The target is the small subunit of 3-isopropylmalate dehydratase from Saccharolobus islandicus, an enzyme of leucine biosynthesis.

Target sequence: MIIEGPVIKFGDKIDTDIIIPARYLKYTDPQYLAQHAMEPLDPEFYKKASKGVIIVAGKVFGMGSSREQAAIALKAAGVKAVVAESFARIFYRNAINNGLPVITLPNSTKEIDENSYVKIDVETGEILVGNKVLKGKGITGMALEILQAGGIMEYLKKMQTVNRN

Starting minibinder, 83 residues: SKKIYRFIAFLYRKLMRRYGSRLSKSFRKKLLKNVKELRKNFSLDRAKKLFKIAIWLFGLFDYDDDKDEIEEDEEEFERLVNQ

Co-folded model of the target and the binder:
Amino acid sequence: MIIEGPVIKFGDKIDTDIIIPARYLKYTDPQYLAQHAMEPLDPEFYKKASKGVIIVAGKVFGMGSSREQAAIALKAAGVKAVVAESFARIFYRNAINNGLPVITLPNSTKEIDENSYVKIDVETGEILVGNKVLKGKGITGMALEILQAGGIMEYLKKMQTVNRN
Amino acid sequence: SKKIYRFIAFLYRKLMRRYGSRLSKSFRKKLLKNVKELRKNFSLDRAKKLFKIAIWLFGLFDYDDDKDEIEEDEEEFERLVNQ
Repeated sequence: MIIEGPVIKFGDKIDTDIIIPARYLKYTDPQYLAQHAMEPLDPEFYKKASKGVIIVAGKVFGMGSSREQAAIALKAAGVKAVVAESFARIFYRNAINNGLPVITLPNSTKEIDENSYVKIDVETGEILVGNKVLKGKGITGMALEILQAGGIMEYLKKMQTVNRN
Repeated sequence: SKKIYRFIAFLYRKLMRRYGSRLSKSFRKKLLKNVKELRKNFSLDRAKKLFKIAIWLFGLFDYDDDKDEIEEDEEEFERLVNQ
């Protein structure tokens, strides 16, 4: 599973209120949530992300409440993957469940510059940035199967169709 | 196979009792449909996948509070598979 795109950088401790403000959570439409993704830090993020982007962030991306809408908003906005030094555990699993790859990379924001173009092997965690090869933590096992299906609902649907045969 | 099915069904009843309100109605229905299909057409591979999904979901909501219980469920599943 290979993903590539231009980088948008953020800092440390990007919490779920930054990713998708609480006032928008009363709406269930993924595209409405997407329009407001990262709004507190960049009101133009939705436009920048529309053709596909890779977020690079620092420590504890997705901290705060357990809102699944954070992962939904990022994916629907055009975020192809998030690369961060570390993730809040619940955000990590919500991202996988919603088909959004999350790659842990030591010193991510020091290693990757804003507007760089990166190529990510999700299974190995290898990240190509220009002539550099960076070693992130890949996604394996059940998490990889869920991602490859496009999310946990799609994974469950595939389990049912295989049994029909 | 009946013992493995019963253990999986028990895990999914526990999951629904504790965390069903945090899951969407359609997601709950899809999970339970897969458990019912395991009863009708048992497959060890499918049982293993449903077990792993259950553990993944317990870890989403409960990891710090019920880590010992998750470990006990993993041990029991392995025991049943290896009978």

The site is helical and has two parts. One includes the target's Arg89, Ile90, Arg93 and Asn97. The other runs from its nonpolar Met142, Ile152, Met153, Leu156 and Met159 to a polar end at Gln160, Asn163 and Arg164. The binder meets them with its second and third helices.

All structures and outcomes here are computed, so every statement about binding is a prediction from a modelled interface. Each candidate changes binder residues in the reference, the best design so far.

## Candidate 1

With histidine in place of Lys30 and aspartate in place of Asn34, the binder is predicted to bind worse. Lys30 lies against target Met153 and Leu156, and both original residues touch target Gln160. Losing these contacts may matter, but the candidate has no reliable pose to confirm it.

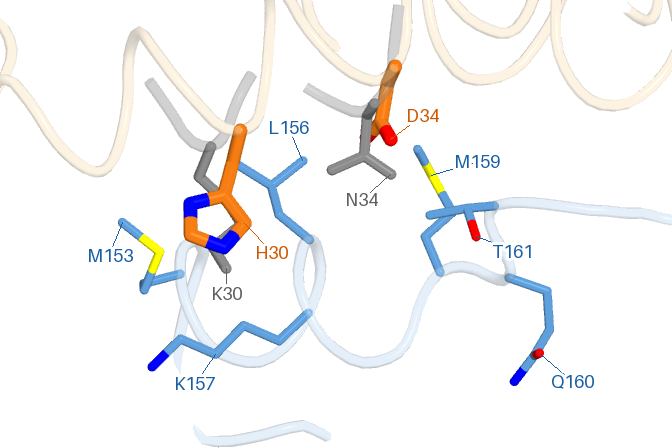
Histidine in place of Lys30 and aspartate in place of Asn34 near target Leu156 and Gln160, with old side chains gray, new ones orange and target residues blue. In every panel, a dashed line is a polar contact in that particular model; the text goes by what most predictions agree on, which may be fewer bonds.

## Candidate 2

Lysine in place of both Ser26 and Gly59 improves predicted engagement, and this becomes the reference. Lys26 rests on target Met153, which serine only grazes. Lys59 gives up a backbone hydrogen bond to target Arg89 and lies against target Arg93 despite their like charges, while binder Asp64 gains a salt bridge to that Arg89. The added contacts may outweigh the repulsion.

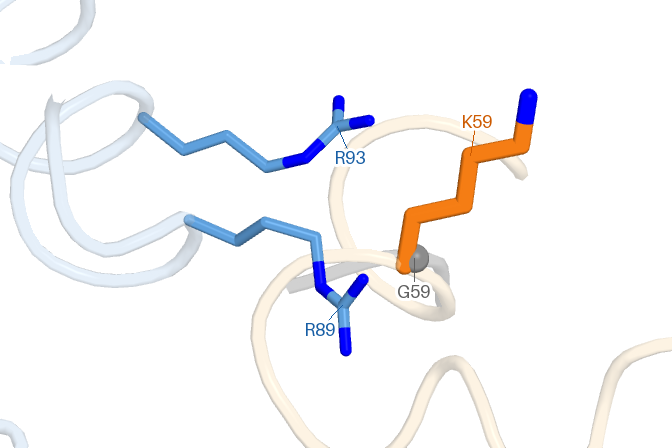
Lysine in place of Gly59, with target Arg89 and Arg93.

## Candidate 3

Alanine in place of Leu31, threonine in place of Asn34 and tryptophan in place of both Leu50 and Lys52 render the modelled binder far less sticky. The original residues contact target Leu156, Gln160, Met159 and Met142, respectively. No dependable pose emerges, perhaps because the changes hollow out one spot and crowd others.

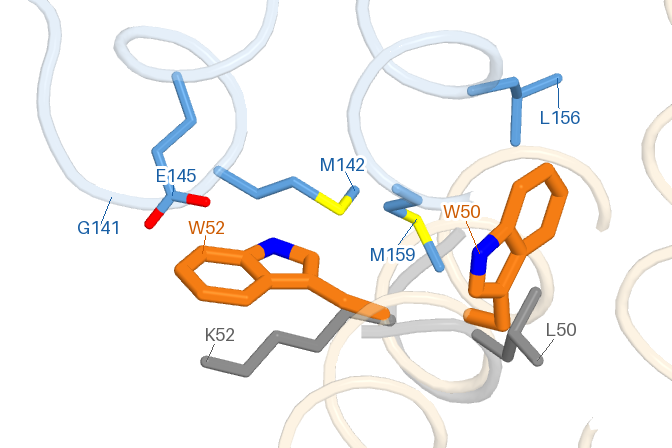
Tryptophan in place of Leu50 and Lys52, overlaid on the reference pose near target Met142 and Met159.

## Candidate 4

The variant with leucine in place of Lys26, tryptophan in place of Asp45 and tyrosine in place of both Arg46 and Asp64 shows a large loss of predicted affinity. Tyrosine cannot reproduce Asp64's salt bridge to target Arg89, but with four changes and an uncertain pose, the cause stays open.

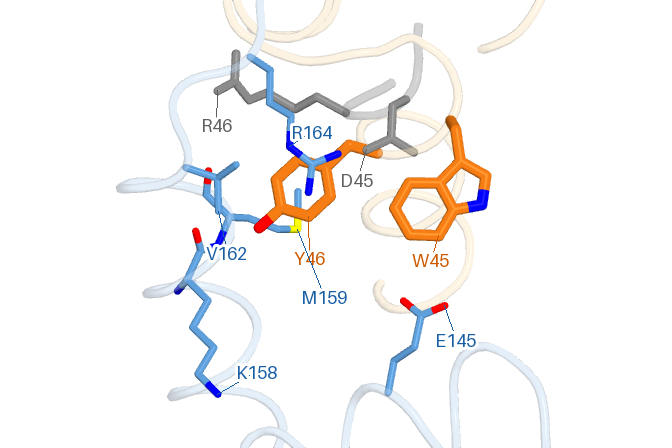
Tryptophan in place of Asp45 and tyrosine in place of Arg46, overlaid on the reference pose near target Met159 and Arg164.

## Candidate 5

As for threonine in place of Lys30 and alanine in place of Lys59, predicted binding ends up far worse. The lysines touch both parts of the site, at target Met153, Leu156 and Gln160 and at target Arg93. Neither smaller replacement holds a steady contact, the binder shifts, and its Asp64 loses the salt bridge.

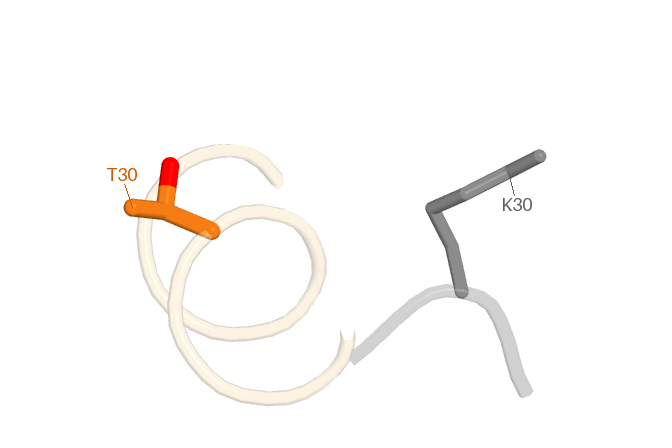
Threonine in place of Lys30, with the old binder laid onto the new pose and no target residue close enough to draw.

## Candidate 6

With isoleucine in place of Lys30, tyrosine in place of Asp45, phenylalanine in place of Lys49 and glutamine in place of Trp56, computed engagement falls sharply. Trp56 sits against target Arg93, Ile96, Met142 and Ala143 and hydrogen-bonds to target Asn97. Glutamine probably cannot cover that surface, although the candidate cannot be placed with confidence.

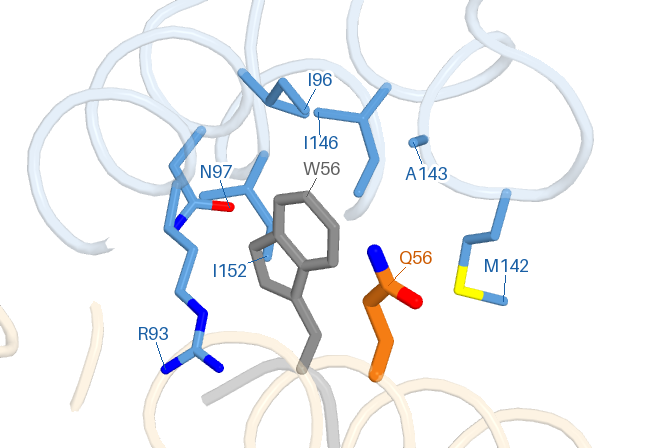
Glutamine in place of Trp56, among target Arg93, Ile96, Asn97 and Met142.

## Candidate 7

Glutamate in place of Asn34 and arginine in place of Lys49 make the binder less sticky in the model. The positions keep their target partners, Gln160 and Met159. Binder Lys33 leaves target Gln160 while Trp56 gains target Ile146, so the contacts offer no clear explanation.

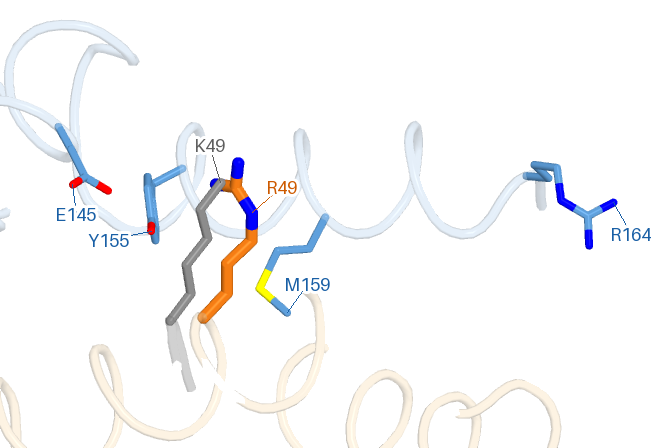
Arginine in place of Lys49, near target Glu145, Tyr155 and Met159.

## Candidate 8

Valine in place of Lys26, tryptophan in place of Arg46, aspartate in place of Trp56 and tyrosine in place of Leu60 bring a large predicted affinity loss. There is no trustworthy pose. Aspartate would put a charge on the partly nonpolar surface that Trp56 covers, and tyrosine may crowd Leu60's seat on target Ile90 and Arg93.

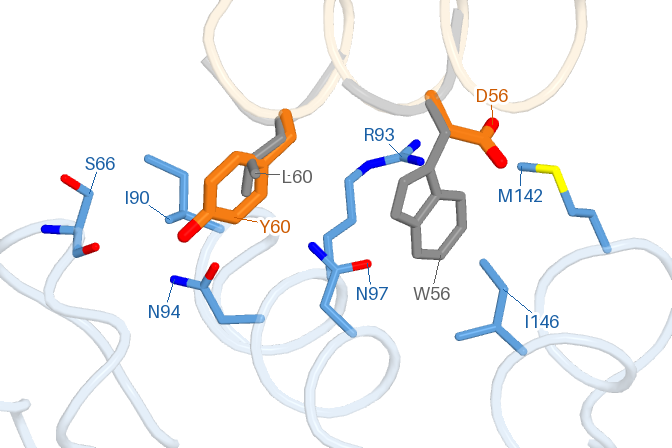
Aspartate in place of Trp56 and tyrosine in place of Leu60, overlaid on the reference pose near target Ile90, Arg93 and Asn97.

## Candidate 9

With glutamate in place of Lys49 and phenylalanine in place of Leu57, the binder is expected to bind worse. Phe57 makes fuller contact with target Ile152, and Glu49 keeps target Met159 while adding a hydrogen bond to target Tyr155. However, it also sits near target Glu145, and repulsion may outweigh those gains.

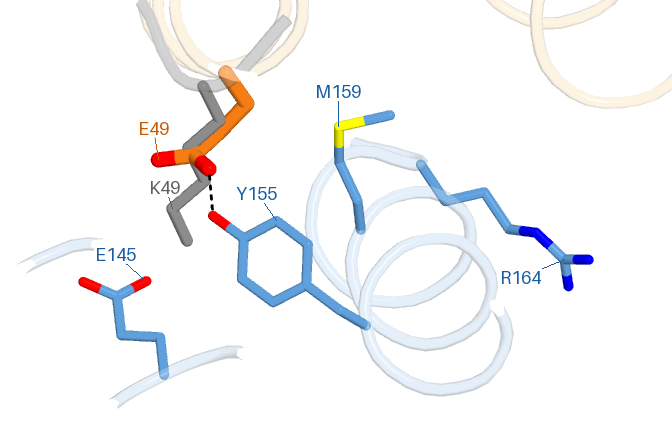
Glutamate in place of Lys49, near target Glu145, Tyr155 and Met159.

## Candidate 10

Tyrosine in place of Arg46 and glutamine in place of Leu60 raise predicted engagement, and both are carried forward. Where arginine only brushes the target, Tyr46 lies on its Met159 and Asn163. Binder Glu37 gains a salt bridge to target Arg164, and binder Asn41 a backbone hydrogen bond to target Asn163. Gln60 trades contact with target Ile90 for hydrogen bonds to target Asn94 and Asn97. Either region could supply the gain.

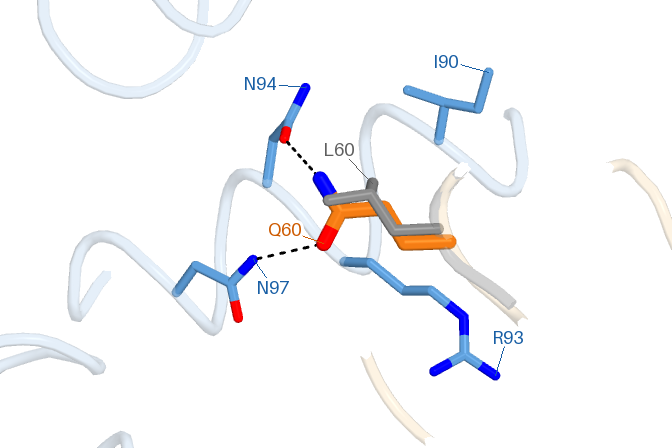
Glutamine in place of Leu60, with target Ile90, Arg93, Asn94 and Asn97.

## Candidate 11

Serine in place of Lys26 and arginine in place of Tyr46 leave the modelled binder less sticky. Ser26 scarcely reaches target Met153. Arg46 hydrogen-bonds to target Asn163 but lacks tyrosine's contact with target Met159, and binder Glu37 loses its salt bridge. Reduced packing on the two methionines is a plausible cost.

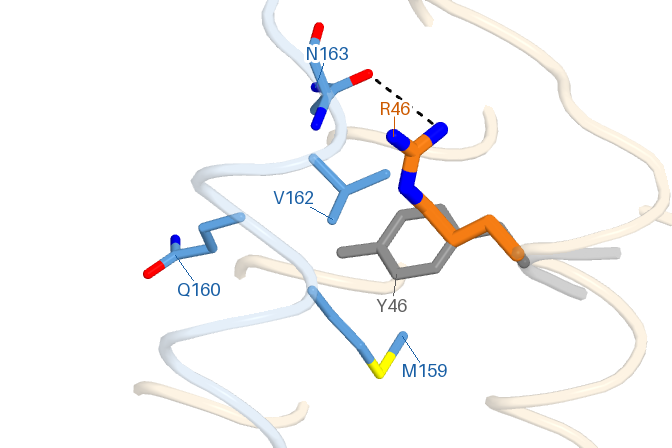
Arginine in place of Tyr46, near target Met159 and Asn163.

## Candidate 12

The variant with glutamate in place of Lys30 and leucine in place of Gln60 gains predicted affinity and becomes the reference. Glu30 keeps contact with target Met153, Leu156 and Lys157, and its charge may suit that lysine, though no salt bridge appears. Leu60 gives up glutamine's hydrogen bonds and regains nonpolar contact with target Ile90.

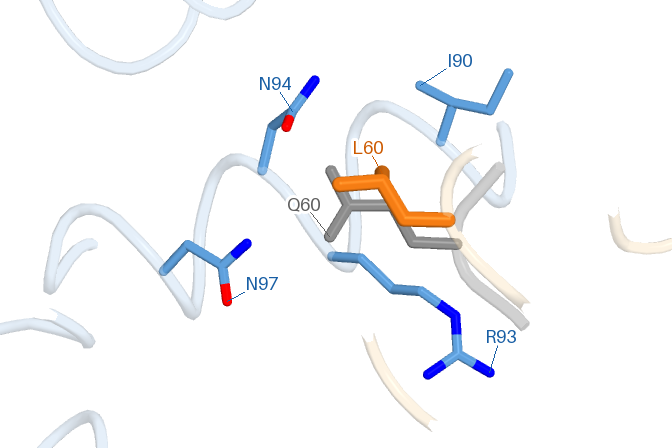
Leucine in place of Gln60, with target Ile90, Arg93, Asn94 and Asn97.

## Candidate 13

As for threonine in place of Asn34 and glycine in place of Tyr46, predicted binding ends up worse. Asn34's hydrogen bond to the backbone of target Leu156 gives way to one from threonine to target Gln160. Glycine removes the ring lying on target Met159 and Asn163, and binder Asn41 and Ser43 lose their bonds to that asparagine. The new contacts apparently do not compensate.

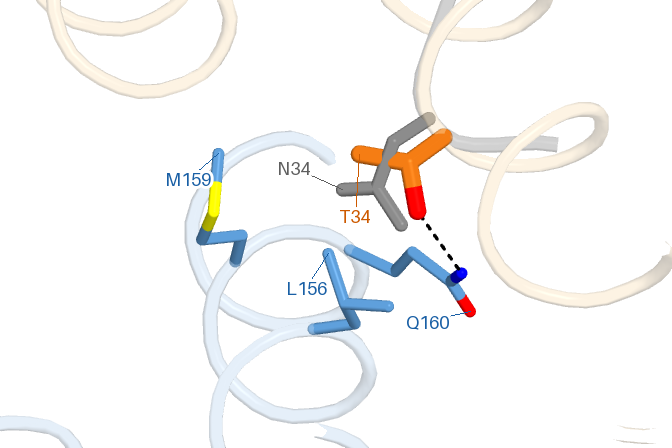
Threonine in place of Asn34, near target Leu156, Met159 and Gln160.

## Candidate 14

Tyrosine in place of Glu37 and valine in place of Leu60 greatly reduce computed engagement. Tyr37 hydrogen-bonds to the target backbone at Asn163 and Arg164, but the salt bridge goes, as do the bonds from binder Asn41 and Ser43. The shorter Val60 misses target Ile90. Both ends of the interface may suffer.

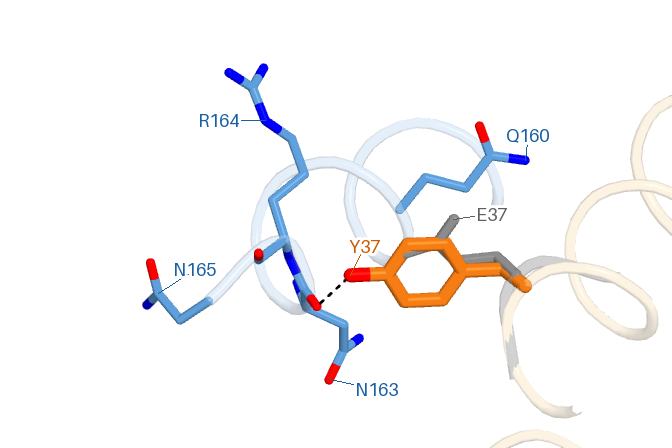
Tyrosine in place of Glu37, near target Gln160, Asn163 and Arg164.

## Candidate 15

Threonine in place of Glu37, glutamine in place of Tyr46 and glutamate in place of both Trp56 and Lys59 render the binder far less sticky in the model. Glu59 forms a salt bridge with target Arg93, but the one to target Arg164 disappears. Gln46 misses target Met159, and Glu56 retains almost none of tryptophan's contacts. One favorable charge pair seems unable to offset so much.

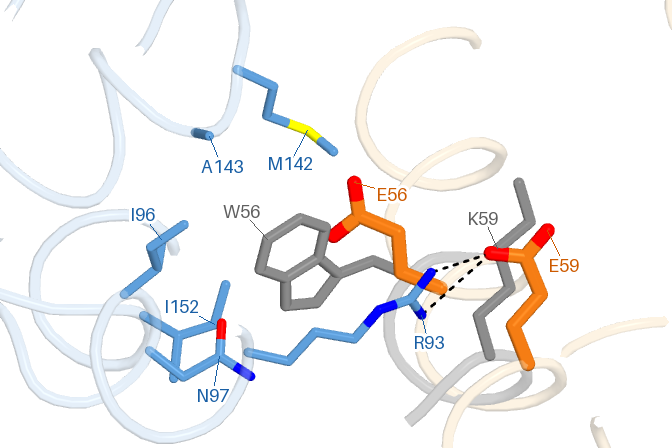
Glutamate in place of Trp56 and Lys59, near target Arg93, Asn97 and Met142.

## Candidate 16

Leucine in place of Phe27, glutamate in place of Lys52, valine in place of Ile53 and glycine in place of Asp62 yield a predicted affinity gain, and all are kept. Leu27 holds target Ile152 and Met153 but releases Leu156, which binder Val53 picks up while leaving target Met142 and Met159. Glu52 stays on target Met142, and position 62 has no steady contact before or after. These modest rearrangements do not clearly explain the gain.

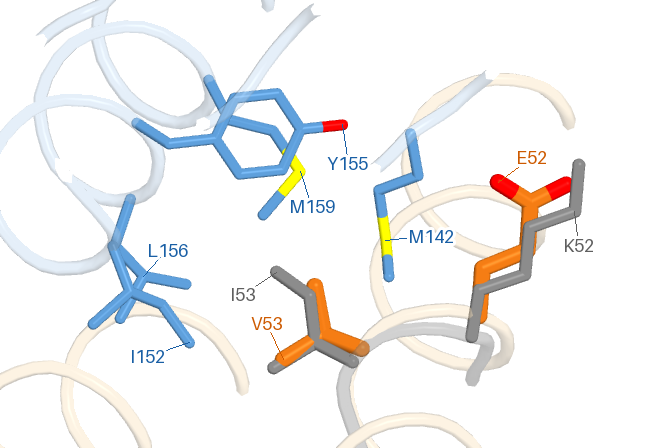
Glutamate in place of Lys52 and valine in place of Ile53, near target Met142, Tyr155 and Leu156.

## Candidate 17

With lysine in place of Val53 and valine in place of Trp56, the binder is predicted to bind far worse. No convincing pose results. Lysine would bring a charge against target Tyr155 and Leu156, while valine lacks both tryptophan's breadth and its hydrogen bond to target Asn97. Either could be responsible.

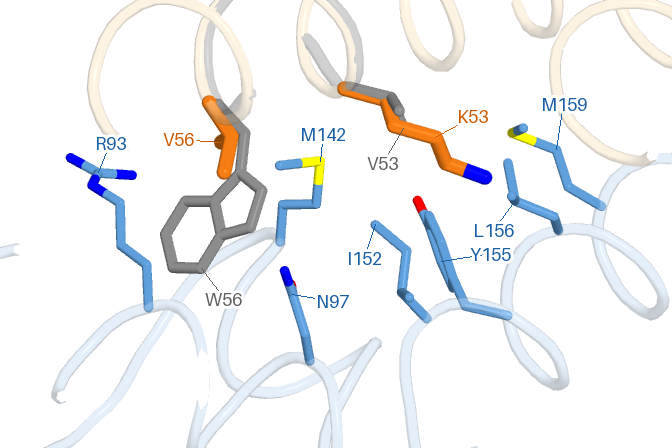
Lysine in place of Val53 and valine in place of Trp56, overlaid on the reference pose near target Asn97, Tyr155 and Leu156.

## The design and its site

Candidate 16 is the best overall, with predicted binding far better than the start. It differs by Lys26, Leu27, Glu30, Tyr46, Glu52, Val53, Lys59 and Gly62.

Final sequence: SKKIYRFIAFLYRKLMRRYGSRLSKKLRKELLKNVKELRKNFSLDYAKKLFEVAIWLFKLFGYDDDKDEIEEDEEEFERLVNQ

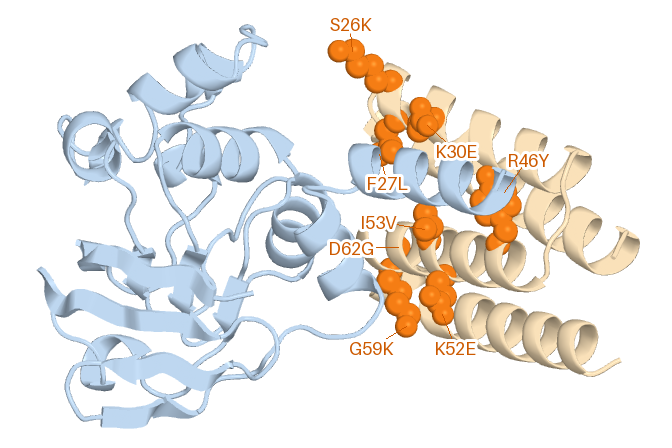
The final complex, with the target pale blue, the binder pale orange and side chains that differ from the start as orange spheres.

Every candidate combines changes, so preferences at single positions are inferences. The predictions favor tryptophan at binder position 56, spanning both parts of the site and hydrogen-bonding to target Asn97. Every candidate that replaces it fares far worse. They also favor moderately sized nonpolar side chains: Leu27, Leu31, Leu50 and Val53 along the target helix from Ile152 to Met159, and Leu60 reaching target Ile90. The binder's Tyr46 adds a ring over target Met159 and Asn163, while its Glu30, Lys49, Glu52 and Lys59 supply packing from long, charged side chains.

The favored polar contacts are salt bridges from binder Glu37 to target Arg164 and from binder Asp64 to target Arg89, with hydrogen bonds from binder Asn34 to the target backbone and from the binder's Asn41 and Ser43 to target Asn163. On the binder, the predictions argue against replacing Trp56, Asn34 or either salt-bridging acid, against small side chains at 30, 46, 59 and 60, and against tryptophan at 50 and 52, an acid at 49 or lysine at 53.